A tryptophan sits on a strand of our target, a YdhG-like domain-containing protein, surrounded by other aromatic side chains. Lysines, an arginine and a short loop complete the site.

Target sequence: MSTLKTRPTQASVTAFIAALSDSQQQADSHQLLALLNELSGKTAVLWGDSLIGFGTYFYSNTAGKHFSWPMIAFSPRKGKLTLYFMLGFAAHQKQLKQLGKHKLGKSCLYIKRLQDINLSVLREMLNQHIAMMKQKYPCE

Starting minibinder, 67 residues: NPELDRKEQKMFNALQFMFPEKEDALYDAMPSMSEEEQKRKLDEYEAMKKAEMAKFDARVAEMLRQQ

Here is the predicted structure of the unmutated complex.
């Protein structure tokens, strides 16, 4: 069976979440799906094998070529949920102190379960980050 | 040239998928590291990301010159 090579539909996202072996990750993923659909106004698209993305931003490299990537996204990964904040976390430092249990990469927020975090703080961070993306880049 | 654009977007996507996988592996290994080792590994990771993006940009520029 071939891997997904085209842009998947919302049905592909639903099937991907249903195939997760961890039922808590399934529940958490459905919760994030609903939240990001609401905040972004976009239907989720599965990018590659596991990246659930909402909207698209357009980046131009130094040669003037345009590339697209999800505006905001998450991925259920083994033992964690990863949320992708492509502009990083400099603007979110106060909220991160109130968020609950998490770890950070440069553009990744790692949490084990949504029950470990304050969802209203996460909502505020995501809403602010979406606005930041739309201000900095062309978005759809 | 839509065929070239699709090829370059696939290359970009491959990089964008690779970085979180390497970061996840580093994150999983960090609890067994000293603070100095963690800093060194994070610096190495950031240097790797910069080098890979530079190589990607150079490959795109070369493909444009051959168009």
């Amino acid at each position: 069976m071939s891997t997904l090579k085209t842009r998947p539909t919302q049905a592909s996202v639903t099937a991907f979440i249903a195939a997760l072996s961890d039922s808590q990750q399934q529940a958490d993923s459905h919760q994030l799906l609903a939240l990001l659909n609401e905040l972004s106004g976009k239907t989720a698209v599965l990018w590659g094998d596991s990246l659930i993305g909402f909207g698209t931003y357009f980046y131009s490299n130094t040669a003037g070529k345009h590339f697209s990537w999800p505006m905001i996204a998450f991925s259920p990964r083994k033992g964690k949920l990863t949320l992708y904040f492509m502009l990083g976390f400099a603007a979110h430092q106060k909220q991160l102190k109130q968020l609950g249990k998490h770890k950070l990469g440069k553009s990744c927020l790692y949490i084990k379960r949504l029950q470990d975090i304050n969802l209203s703080v996460l909502r505020e961070m995501l809403n602010q980050h979406i606005a930041m993306m739309k201000q900095k880049y062309p978005c759809e | 040239n839509p065929e070239l654009d699709r090829k370059e977007q696939k290359m970009f996507n491959a990089l964008q998928f690779m970085f979180p996988e390497k970061e996840d592996a580093l994150y999983d290994a960090m609890p067994s590291m000293s603070e100095e080792e963690q800093k060194r590994k994070l610096d190495e990771y950031e240097a790797m990301k910069k080098a890979e993006m530079a190589k990607f940009d150079a490959r795109v520029a070369e493909m444009l010159r051959q168009q």

That tryptophan is Trp69, and the binder's first helix lies across it, while the second helix reaches the target's Asn61, Lys65 and Phe67. Each step edits the best binder so far, called the template. All structures and verdicts here come from computation, with nothing measured.

## Step 1: Q16Y

Q: Is Q16Y positive, negative or null for predicted affinity?

A: Negative, most likely. The binder's Gln16 rests on the target's Trp69. A rigid ring may fit poorly here, though the variant cannot be placed reliably enough to tell.

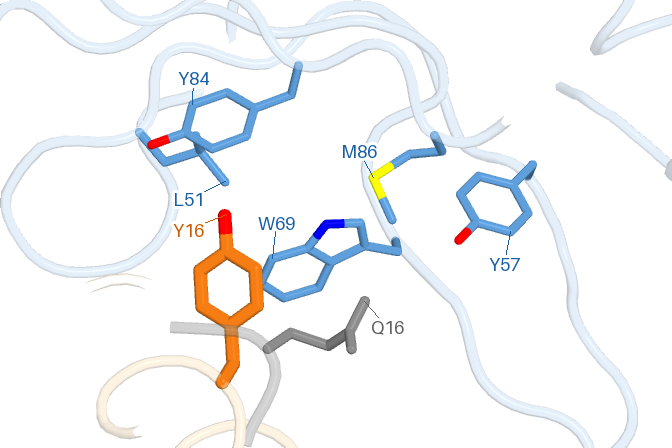
Q16Y overlaid on the template's pose, with the old side chain gray, the new one orange, and target residues including Trp69 and Tyr84 blue. Throughout, dashed lines are the polar contacts of just the one model drawn; the text goes by what most predictions agree on, which may be fewer bonds.

## Step 2: F12V+Q16E+E23I

Q: What's the verdict on F12V+Q16E+E23I?

A: Unfavourable, with weaker predicted binding. The edits remove a ring from the target's aromatic patch, put a charge beside its Trp69, and give up hydrogen bonds to its Lys106 backbone and Tyr110. The new pose is uncertain, and any of them could be responsible.

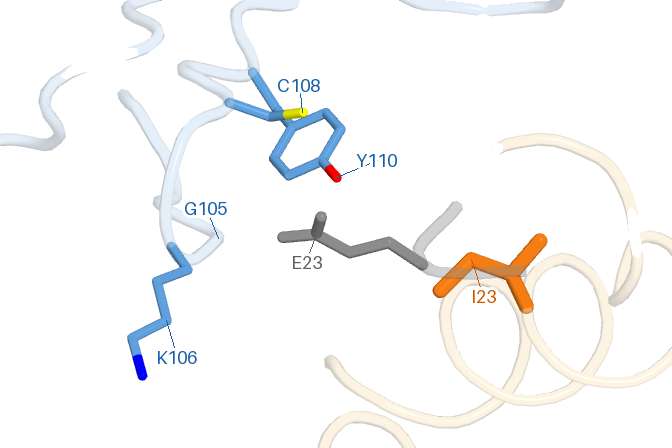
E23I overlaid near target residues Gly105, Lys106, Cys108 and Tyr110.

## Step 3: E8K+N13V+D24Y

Q: Does E8K+N13V+D24Y reduce binding to the target?

A: Yes, it is predicted to. In the template, Glu8 pairs with the target's Lys65, and Asp24 with its Arg77 and Lys80. Losing those salt bridges is a plausible cause, but no dependable structure emerges.

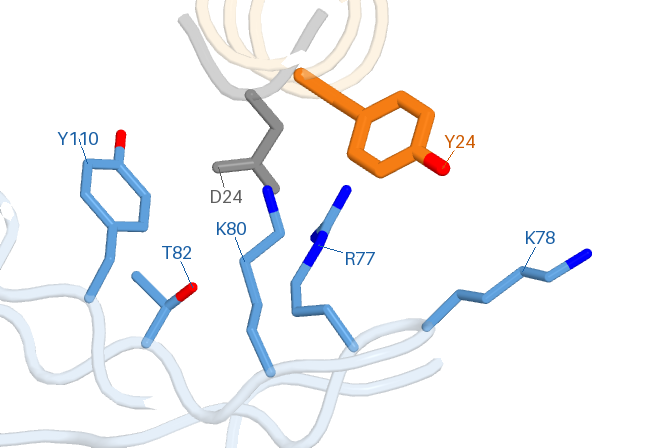
D24Y overlaid near target residues Arg77, Lys80 and Tyr110.

## Step 4: F17A

Q: Would F17A make a stronger or a weaker candidate?

A: Weaker, the prediction suggests, with no clear pose. The binder's Phe17 nestles against the target's Trp47, Gly48, Leu51 and Trp69. Alanine's methyl group probably leaves much of that hydrophobic surface uncovered.

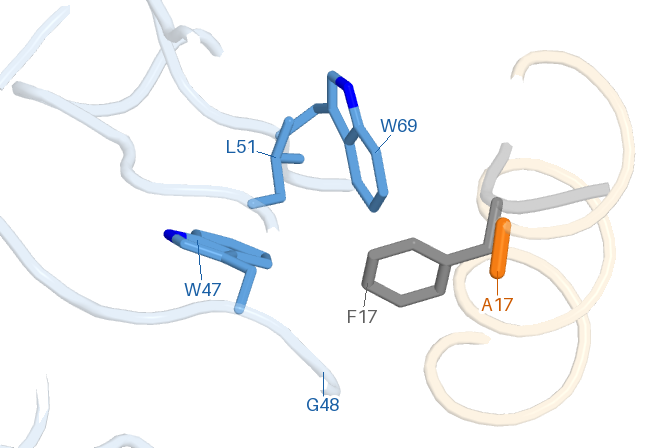
F17A overlaid near target residues Trp47, Gly48, Leu51 and Trp69.

## Step 5: N13D

Q: Is binding preserved with N13D?

A: No, predicted binding is reduced. The binder's Asn13 touches the target's Trp69. Aspartate is nearly the same shape, so the likely cost is a charge against a nonpolar ring, although the variant's placement is unresolved.

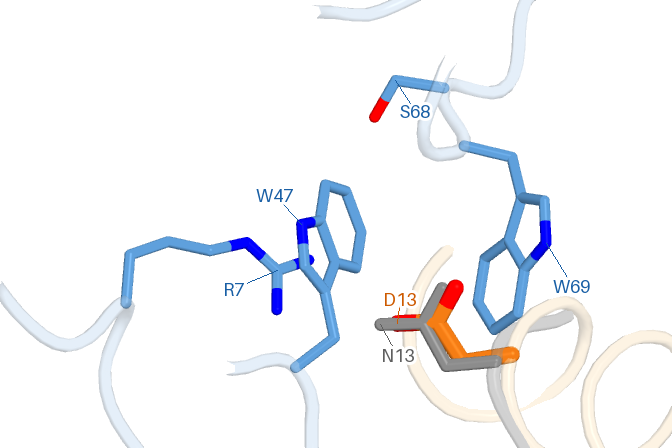
N13D overlaid near target residues Trp47, Ser68 and Trp69.

## Step 6: D24E

Q: Is the D24E variant a stronger or weaker binder than the template?

A: Stronger, as modelled. Glutamate keeps the salt bridges to the target's Arg77 and Lys80, and now packs against both and against Tyr110. The extra methylene seems to supply useful reach. D24E joins the template.

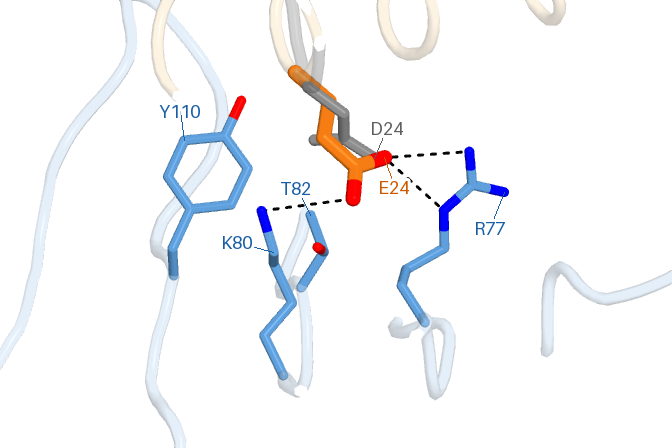
D24E beside target residues Arg77, Lys80 and Tyr110.

## Step 7: E23T

Q: Is E23T positive, negative or null for predicted affinity?

A: Strongly negative, most likely. The binder's Glu23 lies on the target's Gly105 and hydrogen-bonds to its Lys106 backbone. Threonine, short and neutral, probably cannot do the same, and the variant has no reliable pose.

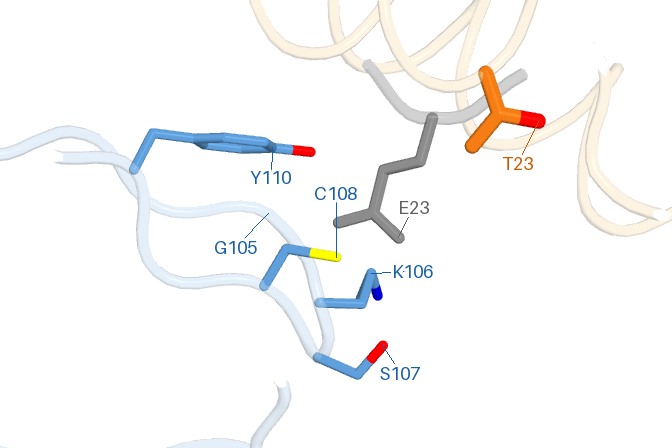
E23T overlaid near target residues Gly105 through Cys108.

## Step 8: F12Q+N13M+Y27K

Q: What's the verdict on F12Q+N13M+Y27K?

A: Very unfavourable, with far weaker predicted binding. The template's Phe12 meets the target's Tyr59 and Phe67, while binder Tyr27 covers Leu104, Gly105 and Tyr110. Losing both rings may be the cause, but the pose is uncertain and N13M could contribute.

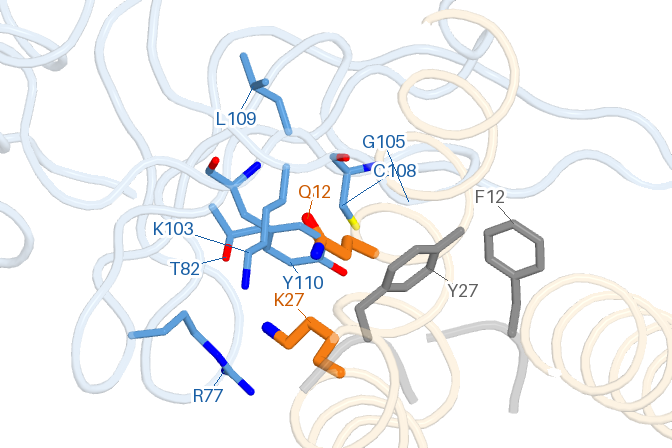
Y27K and F12Q overlaid, with target residues including Lys103, Gly105 and Tyr110.

## Step 9: L64D

Q: Does L64D reduce binding to the target?

A: No, it greatly increases predicted binding. Leu64, on the binder's second helix, only leans on the target's Lys65, whereas aspartate forms a salt bridge with it, probably a better match for its charge. Elsewhere, binder Glu23 gains a hydrogen bond to the target's Ser107 backbone, and binder Asp57 loses one to Asn61. L64D is kept.

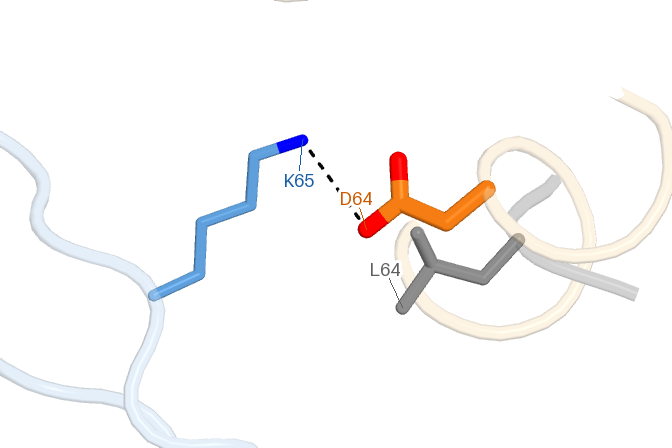
L64D beside the target's Lys65.

## Step 10: E23S

Q: Would E23S make a stronger or a weaker candidate?

A: Far weaker, by prediction. The template's Glu23 now hydrogen-bonds to the target backbone at Lys106 and Ser107. The variant cannot be placed with confidence, but as with threonine, a short hydroxyl side chain seems a poor substitute for a long carboxylate.

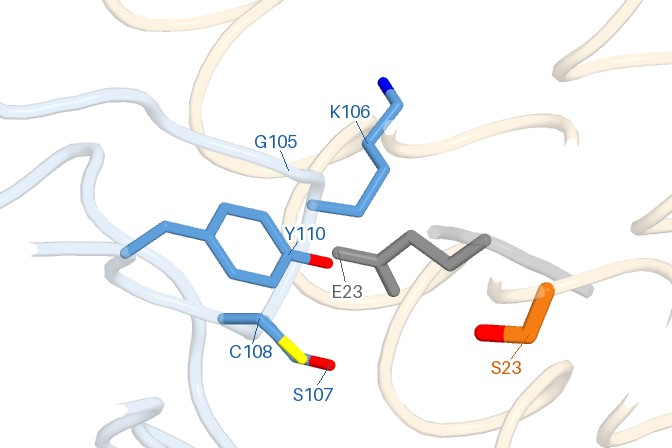
E23S overlaid near target residues Lys106, Ser107 and Cys108.

## Step 11: Q9Y+F12Y+E46Q

Q: Is binding preserved with Q9Y+F12Y+E46Q?

A: No, predicted binding falls sharply. The binder's Gln9 hydrogen-bonds to target Ser68, its Phe12 sits on target Tyr59 and Phe67, and its Glu46 touches target Lys106. The tyrosines might crowd the aromatic patch, though without a trustworthy pose that is a guess.

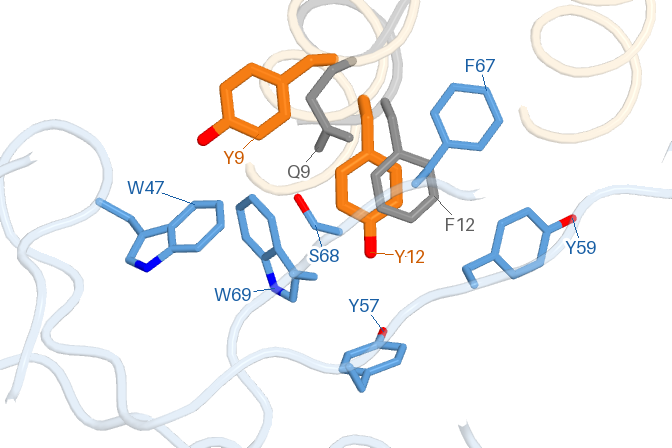
F12Y and Q9Y overlaid near target residues Tyr59, Phe67 and Ser68.

## Step 12: E8Q+N13V+P20L

Q: Is the E8Q+N13V+P20L variant a stronger or weaker binder than the template?

A: Stronger, as computed. On the binder, Gln8 hydrogen-bonds to target Lys65 in place of the old salt bridge, Val13 reaches target Trp47 as well as Trp69, and Leu20 keeps proline's contact with target Tyr84. Valine plausibly suits the tryptophans, and leucine may steady the helix. No edit earns the credit alone, and N13V was also in the losing step 3. All three carry forward.

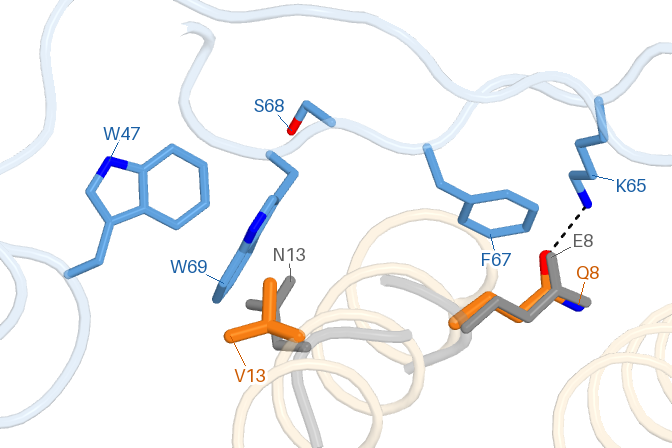
N13V and E8Q with target residues Trp47, Lys65, Phe67 and Trp69.

## Step 13: Q16M+L42K+Y45F

Q: Is Q16M+L42K+Y45F positive, negative or null for predicted affinity?

A: Positive, most likely. The binder's Met16 keeps glutamine's contact with the target's Trp69, which binder Leu20 now touches too. Flexible, nonpolar methionine may fit where tyrosine did not. Binder positions 42 and 45 make no lasting target contact before or after, but could act through the fold. All three enter the template.

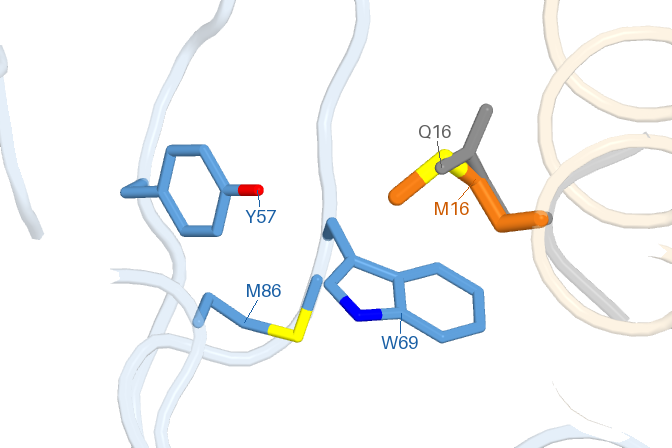
Q16M beside target residues Tyr57, Trp69 and Met86.

## Step 14: K10I

Q: What's the verdict on K10I?

A: Neutral, with predicted binding about unchanged. The binder's Lys10 touches the target's Thr3, and isoleucine touches neighbouring Leu4 instead, apparently an even trade. The template keeps lysine.

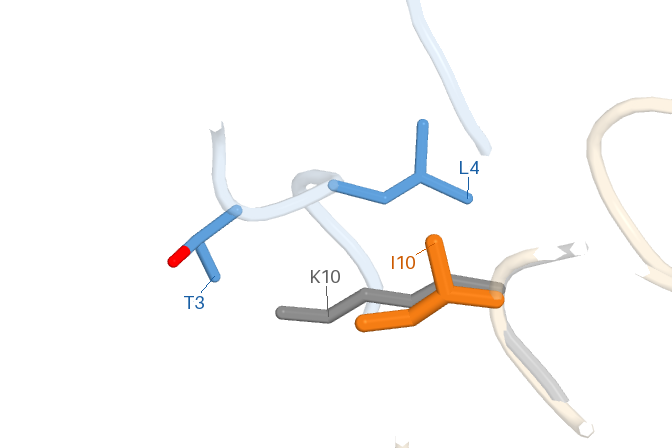
K10I beside target residues Thr3 and Leu4.

## Step 15: Q9E+D28E+D57E

Q: Does Q9E+D28E+D57E reduce binding to the target?

A: Yes, in the prediction. The binder's Glu9 still hydrogen-bonds to target Ser68 but loses the backbone bond and packing there. Its Glu28 keeps the salt bridge to target Lys80, and its Glu57 moves a hydrogen bond from target Asn61 to Tyr59. These modest shifts don't clearly explain the drop.

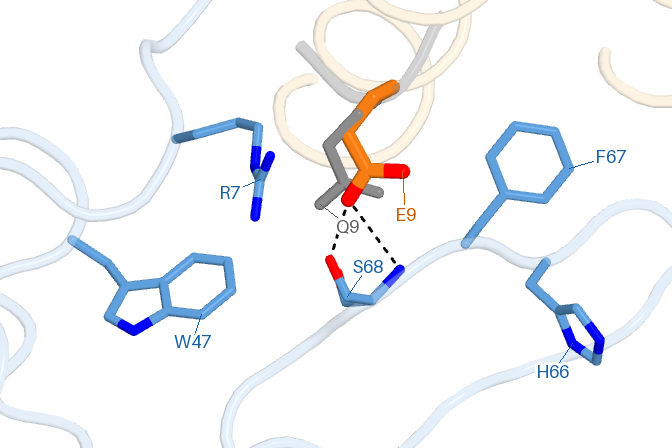
Q9E beside target residues including Phe67 and Ser68.

## Step 16: D5E+F12I+E24F

Q: Would D5E+F12I+E24F make a stronger or a weaker candidate?

A: Far weaker, it seems from the prediction. The binder's Glu5 only grazes target Lys65, its Ile12 keeps target Phe67 but loses Tyr59, and its Phe24 lies against target Arg77 and Lys80 with no charge to offer. The salt bridges lost at positions 5 and 24 probably contribute.

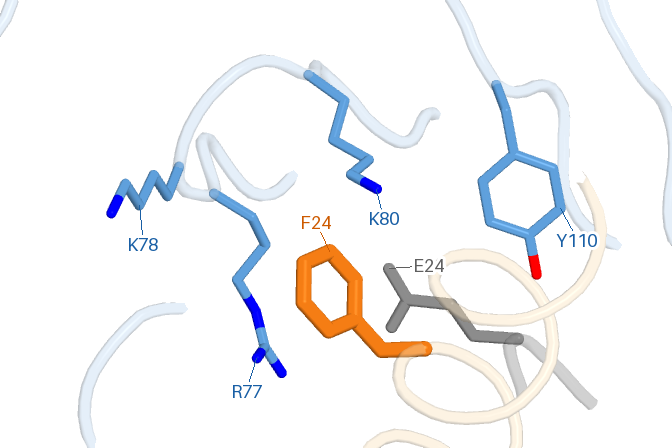
E24F beside target residues Arg77, Lys80 and Tyr110.

## Step 17: V13Y+E23L+E46Y

Q: Is binding preserved with V13Y+E23L+E46Y?

A: No, predicted binding is reduced. The binder's Tyr13 adds a hydrogen bond to target Ser68, and its Tyr46 adds one to the target's Lys106 backbone. However, its Leu23 gives up glutamate's backbone bonds and merely brushes target Cys108 and Tyr110. That loss may outweigh the gains.

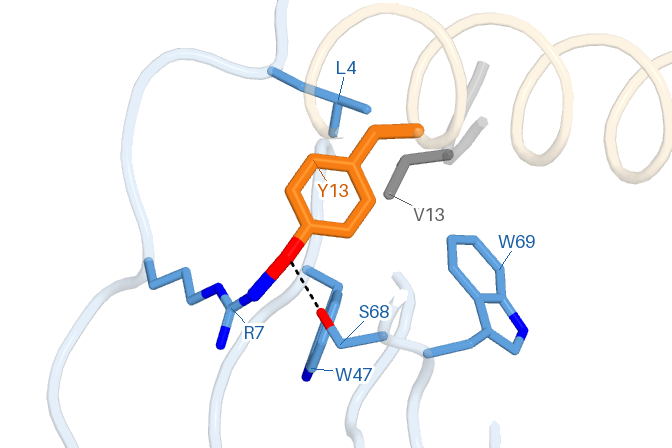
V13Y beside target residues Leu4, Trp47, Ser68 and Trp69.

## What this target wants

The best design comes from step 13 and is predicted to bind far better than the start. It carries E8Q+N13V+Q16M+P20L+D24E+L42K+Y45F+L64D.

Final sequence: NPELDRKQQKMFVALMFMFLEKEEALYDAMPSMSEEEQKRKKDEFEAMKKAEMAKFDARVAEMDRQQ

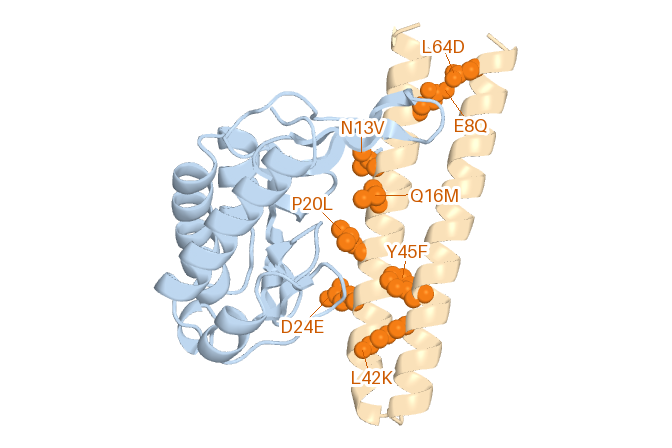
The final complex, with the target pale blue, the binder pale orange, and side chains changed from the start as orange spheres.

The predictions favour a nonpolar centre on the binder's first helix. Phe17 covers the target's Trp47 and Trp69, and binder Phe12 meets its Tyr59 and Phe67. The binder's Val13, Met16 and Leu20 fill in around them, although these, like Phe12, are supported only by grouped edits.

Around that centre, the predictions favour acids on the binder: Glu24 for the target's Arg77 and Lys80, Asp64 for its Lys65, and Glu23 for its backbone from Lys106 to Cys108. Single edits back each of these choices.

The changes to avoid, on the same computed evidence, are a short neutral side chain at binder position 23, alanine at 17, aspartate at 13 and tyrosine at 16. Combinations that replace Phe12 or put a ring at position 24 also fare worse whenever they are tried.